User: What is the target, and what is its binding site like?

Expert: It is a hemerythrin-like domain-containing protein from Myxococcaceae, possibly one domain of the full protein. The site lies across helices, with exposed hydrophobic side chains bordered by polar and charged ones, many of them arginines. Every structure and binding outcome discussed here is a computational prediction, not a measurement.

User: Here is the target sequence: MRVASAPPFRKAPLSPAPAASPSSATAALRTAHGTLRHSLIALERCEDAGLVSALRALKPALEQNLAAKDQLYQDSAKAFERAGQPGPAQILRIFEQNMGLVSSSVRGFLASIDSAKDPRSLRDRLPTVVRVLRERMDSEERAVFPLFDRSATL

And here is the starting minibinder, of 69 residues: MSKNYTLKEAVERFLENPTKERMQEIYDARFNSPVSKEEKREASRAVKRKTGVPLPDGDDAVEFTRRYL

Folding the sequences together gives this model.
């Protein structure tokens, strides 16, 4: 194994360089995540009487975001496989499977909106749904989007 | 459809038999009640020790995926 040395008049970074420019796909997802984060704050502040309407208004954008991420997991794993890099491909497939379980739980909540007889039942579940969505967005941006960006260079 | 397992119980069941259904029990436990950051870290470490891959929303996922950038 051979290690190349840095040129004499250029300092090596003290830490890893920041991630390369986001792909167009992760840039769009970051924008959608910003919009979703604002909507989640509005839901938390929303009066009970307006909660069902606010959730109905959010539902299409949230479902679109979940579907777009599912597709990007699949496309990125395929790109790694096509490039002969099965390790990252397998990691993305495992992450997709596990994140799909989060999606199923959130979709179950969204499906209950129209059958809810009392907005308080939705209000009681809302802190958990908001927390789970925030945690997913945060972790995906930190741990997964760099792999999506890498796959776009392949 | 999910049982009311605590996160610790769901993780123990998954470690005994690592099926998709038992992974769902882990996410249901996290979805159905609040869990601390430390409980999530412990769950992710246990899953990683068993399967070789951490939970994607665990703190250890960032360092794990960095190897492939």
């Amino acid at each position: 194994m051979r290690v190349a040395s840095a040129p004499p008049f250029r300092k090596a970074p003290l830490s890893p360089a920041p991630a390369a420019s986001p792909s167009s796909a992760t840039a769009a997802l970051r924008t959608a995540h910003g919009t979703l984060r604002h909507s989640l704050i509005a839901l938390e502040r929303c009066e009970d009487a307006g909660l069902v309407s606010a959730l109905r208004a959010l539902k299409p954008a949230l479902e679109q975001n979940l579907a777009a991420k599912d597709q990007l997991y699949q496309d990125s794993a395929k790109a790694f496989e096509r490039a002969g890099q099965p390790g990252p491909a397998q990691i993305l497939r495992i992450f997709e499977q596990n994140m799909g379980l989060v999606s199923s739980s959130v979709r179950g909540f969204l499906a209950s909106i129209d059958s809810a007889k009392d907005p308080r039942s939705l209000r009681d579940r809302l802190p958990t749904v908001v927390r789970v969505l925030r945690e997913r967005m945060d972790s995906e941006e930190r741990a997964v989007f760099p792999l999506f960006d890498r796959s776009a260079t392949l | 459809m999910s049982k009311n397992y605590t996160l610790k119980e769901a993780v123990e069941r998954f470690l005994e038999n690592p099926t998709k259904e038992r992974m769902q029990e882990i996410y249901d436990a996290r979805f159905n009640s609040p869990v601390s950051k430390e409980e999530k870290r412990e769950a992710s470490r246990a899953v990683k020790r068993k399967t070789g891959v951490p939970l994607p929303d665990g703190d250890d996922a960032v360092e794990f995926t960095r190897r492939y950038l």

How do they fit together?

Expert: The binder's helix 2 lies against target Asn98, Leu101, Ser105 and Val132. Its helix 4 and nearby loops cover target Ile91, Phe95 and Leu147, while binder Arg30 and Lys40 form salt bridges with target Glu135. This design is the first baseline, and substitutions always refer to the binder.

User: What happens with F31H/K40F?

Expert: It comes out far behind in the prediction. In the baseline, Phe31 of helix 2 rests on target Ser105, Thr128 and Val132, and Lys40 of helix 3 pairs with target Glu135. The variant has no reliable pose. A more polar ring at 31 or a hydrophobic one facing the acid could be responsible.

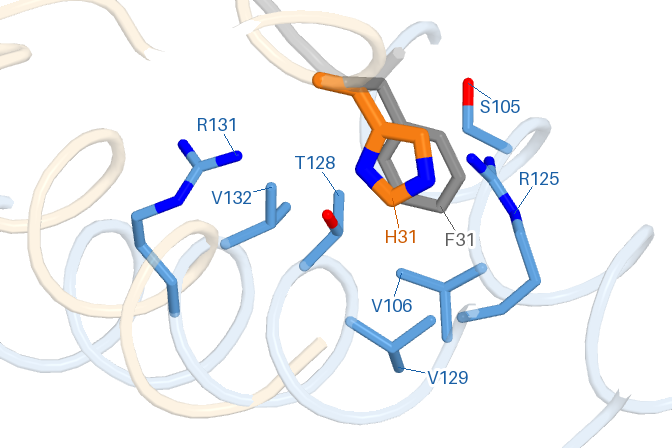
F31H overlaid on the baseline pose near target Ser105, Thr128 and Val132, with the old side chain gray, the new one orange and target residues blue. Here and below, any dashes link polar atoms that lie close in one sampled model; the text follows the consensus of the predictions, so the two can differ.

User: What about K20R?

Expert: Predicted affinity is essentially unchanged, so Lys20 stays. This helix 2 lysine only grazes target Leu101, and arginine brushes both Leu101 and Gln97. Such a peripheral position seems to accept either long, positive side chain.

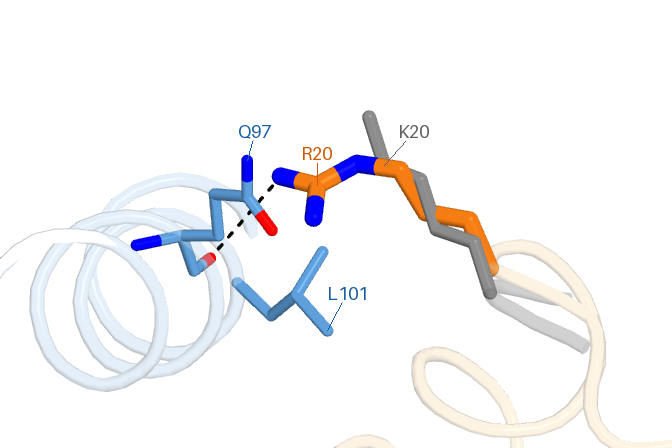
K20R beside target Gln97 and Leu101.

User: How does L69M fare?

Expert: It scores far below the baseline. Like leucine, the terminal methionine touches target Pro146 and Leu147, but the backbone hydrogen bond to target Arg150 disappears. Binder Arg30 also loses target Arg131 and Glu135, while binder Asp28 gains a hydrogen bond to target Ser105. Branched leucine may seat this end better than flexible methionine, though the size of the drop is hard to explain.

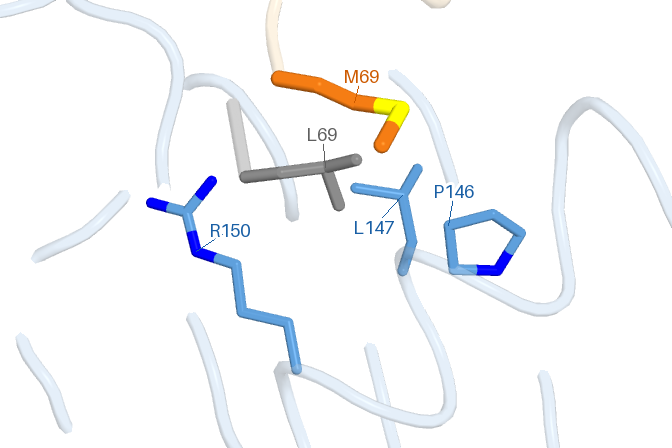
L69M with target Pro146, Leu147 and Arg150.

User: And K40A/Y68L?

Expert: Predicted affinity is much lower. Alanine at 40 cannot reach target Glu135, and binder Arg30 loses its salt bridge there too. In helix 4, leucine at 68 keeps the tyrosine's contact with target Ile91 but not Pro88. Binder Met23 and Tyr27 also leave target Asn98. New links from binder Gln24 to target Leu101 and binder Asp59 to target Arg142 apparently do not compensate. Neither substitution can be blamed alone.

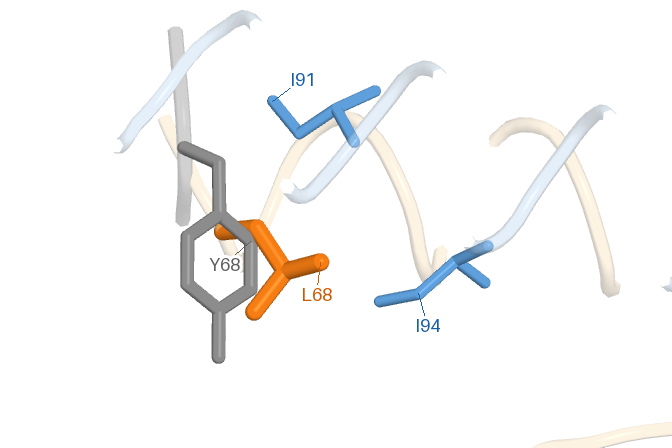
Y68L near target Ile91 and Ile94, with the baseline binder overlaid on the variant's pose.

User: What does K40Q/D57E do?

Expert: It comes out ahead in the prediction and becomes the baseline. Gln40 replaces the salt bridge to target Glu135 with a hydrogen bond. In the binder's loop, Asp57 only skims target Met99 and Ser139, whereas the longer Glu57 lies along Val132, Glu135 and Arg136, forming a salt bridge with Arg136.

The pose shifts as well. Binder Gln24 gains hydrogen bonds to target Ser105 and the Leu101 backbone, while binder Arg30 releases target Arg131 and Glu135. Glutamate's extra reach plausibly helps, but the credit belongs to the pair.

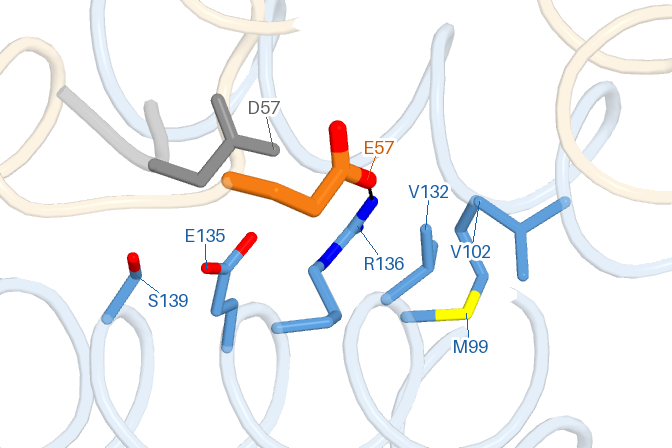
D57E among target Val132, Glu135, Arg136 and Ser139.

User: How does F64W/Y68L compare?

Expert: Predicted affinity is higher, and both substitutions carry forward. In helix 4, Phe64 touches target Ile91, and the broader tryptophan extends to Ile94 as well. Leu68 keeps the tyrosine's contact with Ile91. Binder Leu69 now settles against target Pro88 and Ile91, and binder Pro34 against target Asp124. Fuller coverage of the hydrophobic patch is a likely reason. Y68L is evidently acceptable in this setting, though its own contribution is unknown.

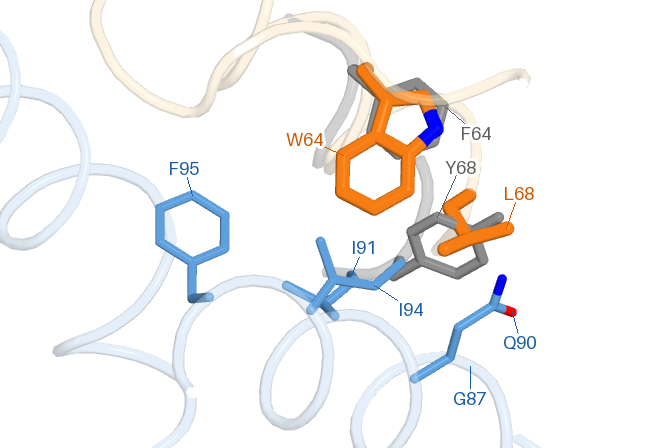
F64W/Y68L near target Ile91, Ile94 and Phe95, with the baseline binder overlaid on the variant's pose.

User: What about D59E?

Expert: It scores level with the baseline, so Asp59 remains. Either acid at this helix 4 position forms a salt bridge with target Arg142, suggesting that extra length adds little when the partner is already within reach.

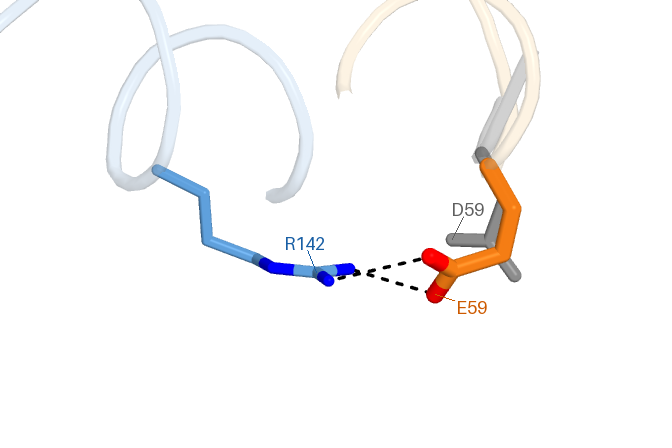
D59E next to target Arg142.

User: What is predicted for Y27D/G58R?

Expert: This variant falls far behind, without a dependable pose. Baseline Tyr27 in helix 2 covers target Asn98, Leu101 and Val102, and its backbone hydrogen-bonds to target Ser105. A small, charged aspartate is probably a poor substitute on that surface. Loop residue Gly58 sits just beside target Glu135 and Ser139, where arginine might not fit.

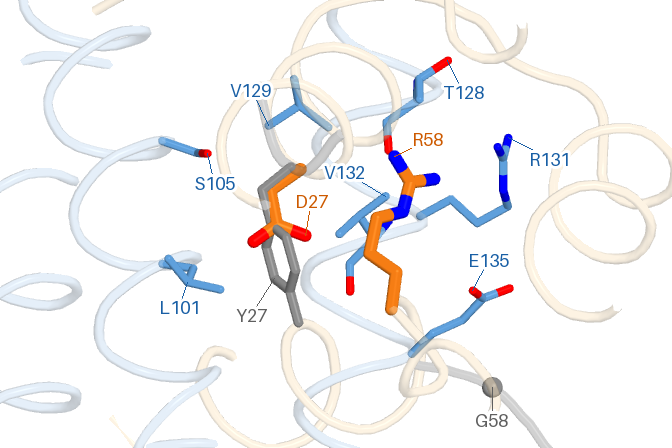
Y27D/G58R overlaid on the baseline pose, with target Leu101, Ser105, Val132 and Glu135.

User: And Q24Y/T65L?

Expert: Predicted affinity drops sharply, and the complex cannot be modelled with confidence. Tyrosine removes the amide through which binder Gln24 bonds to target Ser105 and the Leu101 backbone. Binder Thr65 nestles against target Ile91 and Ala143, where leucine may be too bulky. Either change could account for the result.

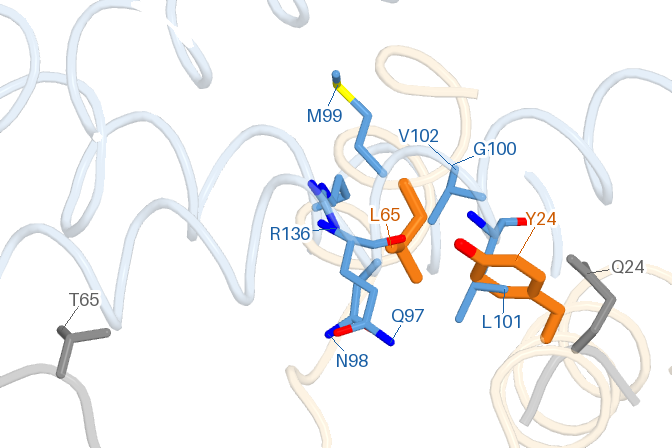
Q24Y/T65L overlaid on the baseline pose, with target Asn98, Leu101 and Val102.

User: What comes of V35M/W64M?

Expert: It scores well below the baseline and yields no trustworthy pose. Loop residue Val35 normally leans on target Thr128, with backbone hydrogen bonds to Thr128 and Arg131, an arrangement methionine might disturb. At binder position 64, methionine gives up the broad ring covering target Ile91 and Ile94. The two effects cannot be separated.

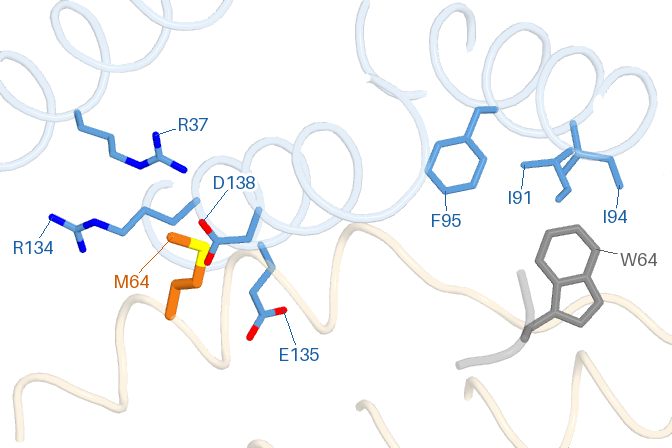
W64M overlaid on the baseline pose near target Ile91, Ile94 and Phe95.

User: What does K20R do on the present baseline?

Expert: Again the predicted affinity hardly moves, and lysine is kept. Both side chains lie against target Leu101, and arginine adds a hydrogen bond to the backbone of target Gln97. An exposed bond like this may gain little over bonding to water.

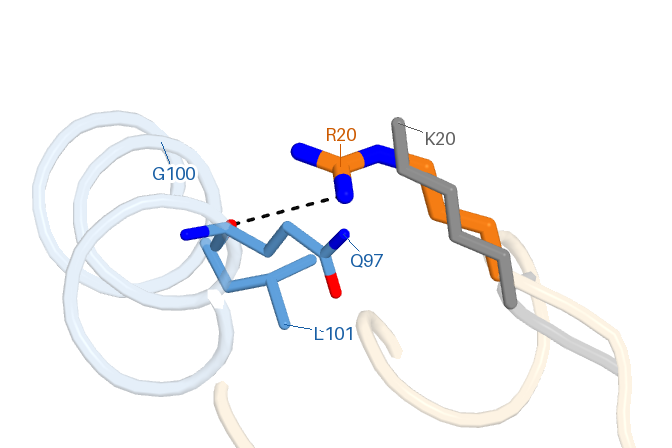
K20R with target Gln97, Gly100 and Leu101.

User: How about V62Q?

Expert: It comes out behind in the prediction. Val62 in helix 4 contacts target Ser139 and Arg142, while glutamine keeps only Arg142. The salt bridge from binder Asp59 to Arg142 also goes, as does the backbone hydrogen bond from binder Ser36 to target Arg131. Compact, nonpolar valine probably seats the helix better.

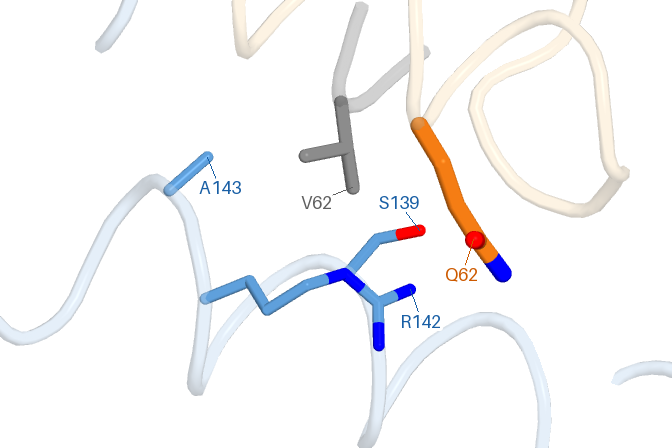
V62Q beside target Ser139, Arg142 and Ala143.

User: What happens with F31I/L69K?

Expert: Predicted affinity is far lower. Binder Phe31 fills a pocket lined by target Ser105, Val106, Phe109, Val129, Val132 and Leu133, but isoleucine reaches only Val129. Binder Leu69 lies on target Pro88, Ile91 and Leu147, whereas lysine finds no stable partner. The pose shifts, and binder Pro34 and Val35 lose interactions too. Weaker hydrophobic anchoring at either end could explain this.

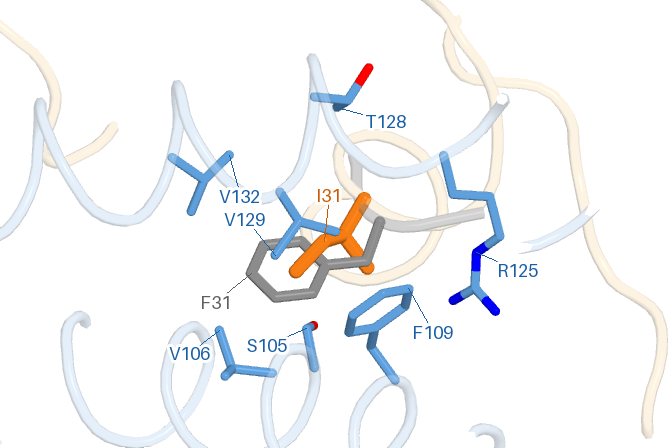
F31I among target Val106, Phe109, Val129 and Val132.

User: And Y27S/A61F?

Expert: The variant scores far below the baseline, and its placement is uncertain. Serine removes the binder ring lying over target Asn98, Leu101 and Val102. Ala61 in helix 4 is only just in contact with target Phe95, yet there may be no room for phenylalanine. Both variants that shrink Tyr27 fare poorly, but each carries another substitution.

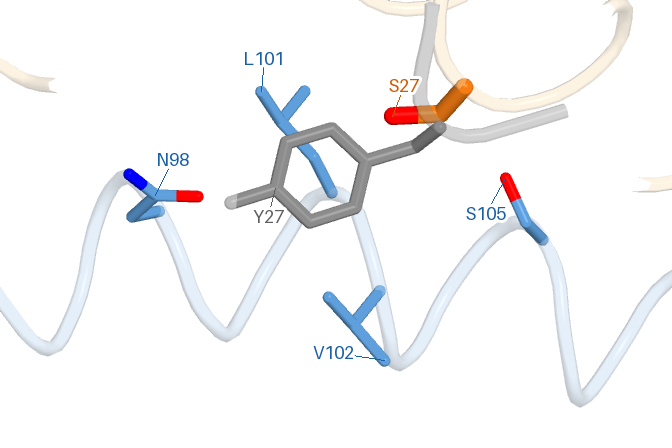
Y27S with target Asn98, Leu101, Val102 and Ser105.

User: How does M23R/A61R do?

Expert: It lands far behind in the prediction, with no convincing pose. Met23 in helix 2 rests on target Leu101, and binder Ala61 sits near target Phe95. Both arginines would bring bulk and charge to hydrophobic spots on an already arginine-rich face, which is plausibly unfavorable.

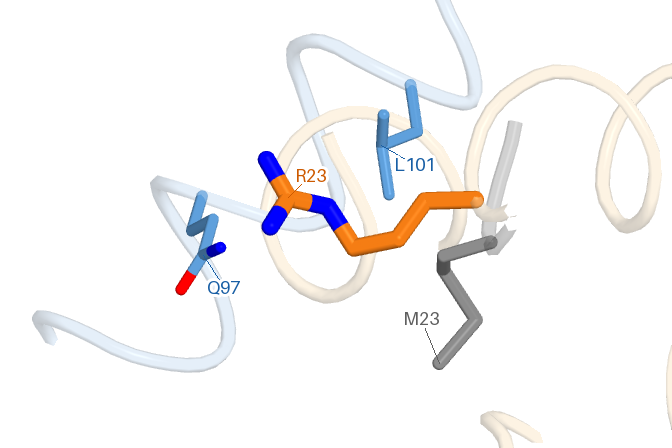
M23R overlaid on the baseline pose near target Gln97 and Leu101.

User: What about R30E/K37R?

Expert: Predicted affinity is much lower. Binder Arg30 lies against target Val132, while glutamate only brushes Val132 and Thr128. In helix 3, Arg37 contacts target Arg131 as the lysine does, but brings its positive charge close to the target's. Binder Tyr27 loses target Asn98 and its bond to Ser105, and binder Phe31 loses target Phe109. Repulsion may contribute, though the pair leaves the cause open.

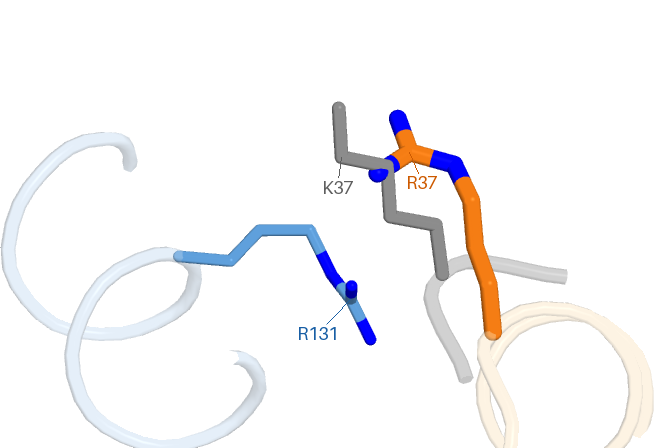
K37R beside target Arg131, with the baseline binder overlaid on the variant's pose.

User: What does R30M do?

Expert: It scores above the baseline and is carried forward. The contacts do not explain why: methionine only grazes target Thr128 and Val132, binder Tyr27 loses its bond to target Ser105, and binder Phe31 loses target Phe109. With the original salt bridge to target Glu135 already gone, an uncharged side chain may suit this spot better than either arginine or glutamate.

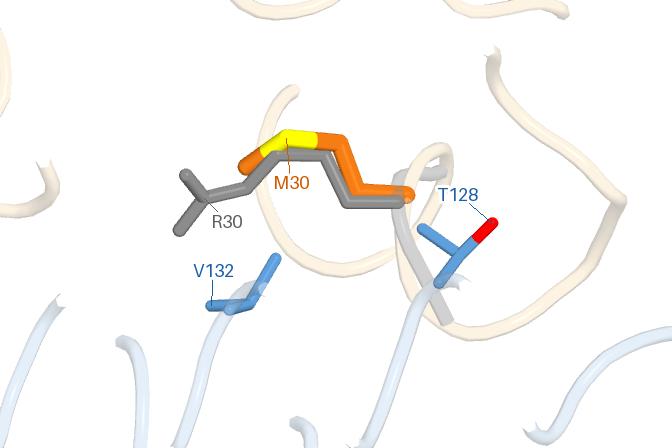
R30M near target Thr128 and Val132.

User: Which design is best overall?

Expert: The one carrying R30M/K40Q/D57E/F64W/Y68L. Its predicted affinity is far higher than the starting design's, and its interface is modelled with confidence.

Its sequence is: MSKNYTLKEAVERFLENPTKERMQEIYDAMFNSPVSKEEQREASRAVKRKTGVPLPEGDDAVEWTRRLL

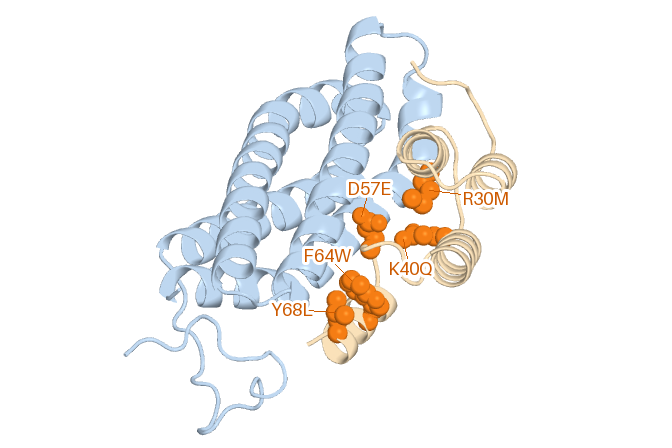
The final complex, with the target pale blue, the binder pale orange and side chains that differ from the start as orange spheres.

User: So what does this target want from a binder?

Expert: The predictions favor hydrophobic coverage of two areas. Binder Met23 and Tyr27 cover the surface around target Leu101, with aromatic Phe31 reaching the neighboring Val106, Val129 and Val132. Binder Trp64, Thr65, Leu68 and Leu69 cover the patch around target Ile91, with a broad ring favored at 64 and leucine at 69.

Around these, they favor polar partners with suitable reach: binder Gln24 for target Ser105 and the Leu101 backbone, Gln40 for target Arg131 and Glu135, Glu57 for target Arg136, and either acid at 59 for target Arg142. Binder position 62 does better with compact valine and 30 with neutral methionine, while 20 accepts lysine or arginine.

The predictions disfavor shrinking the binder's rings at 27, 31 and 64, enlarging Gly58, Ala61 or Thr65, and placing positive charge against hydrophobic patches or target arginines. Those cautions come from paired substitutions, so each is less certain individually.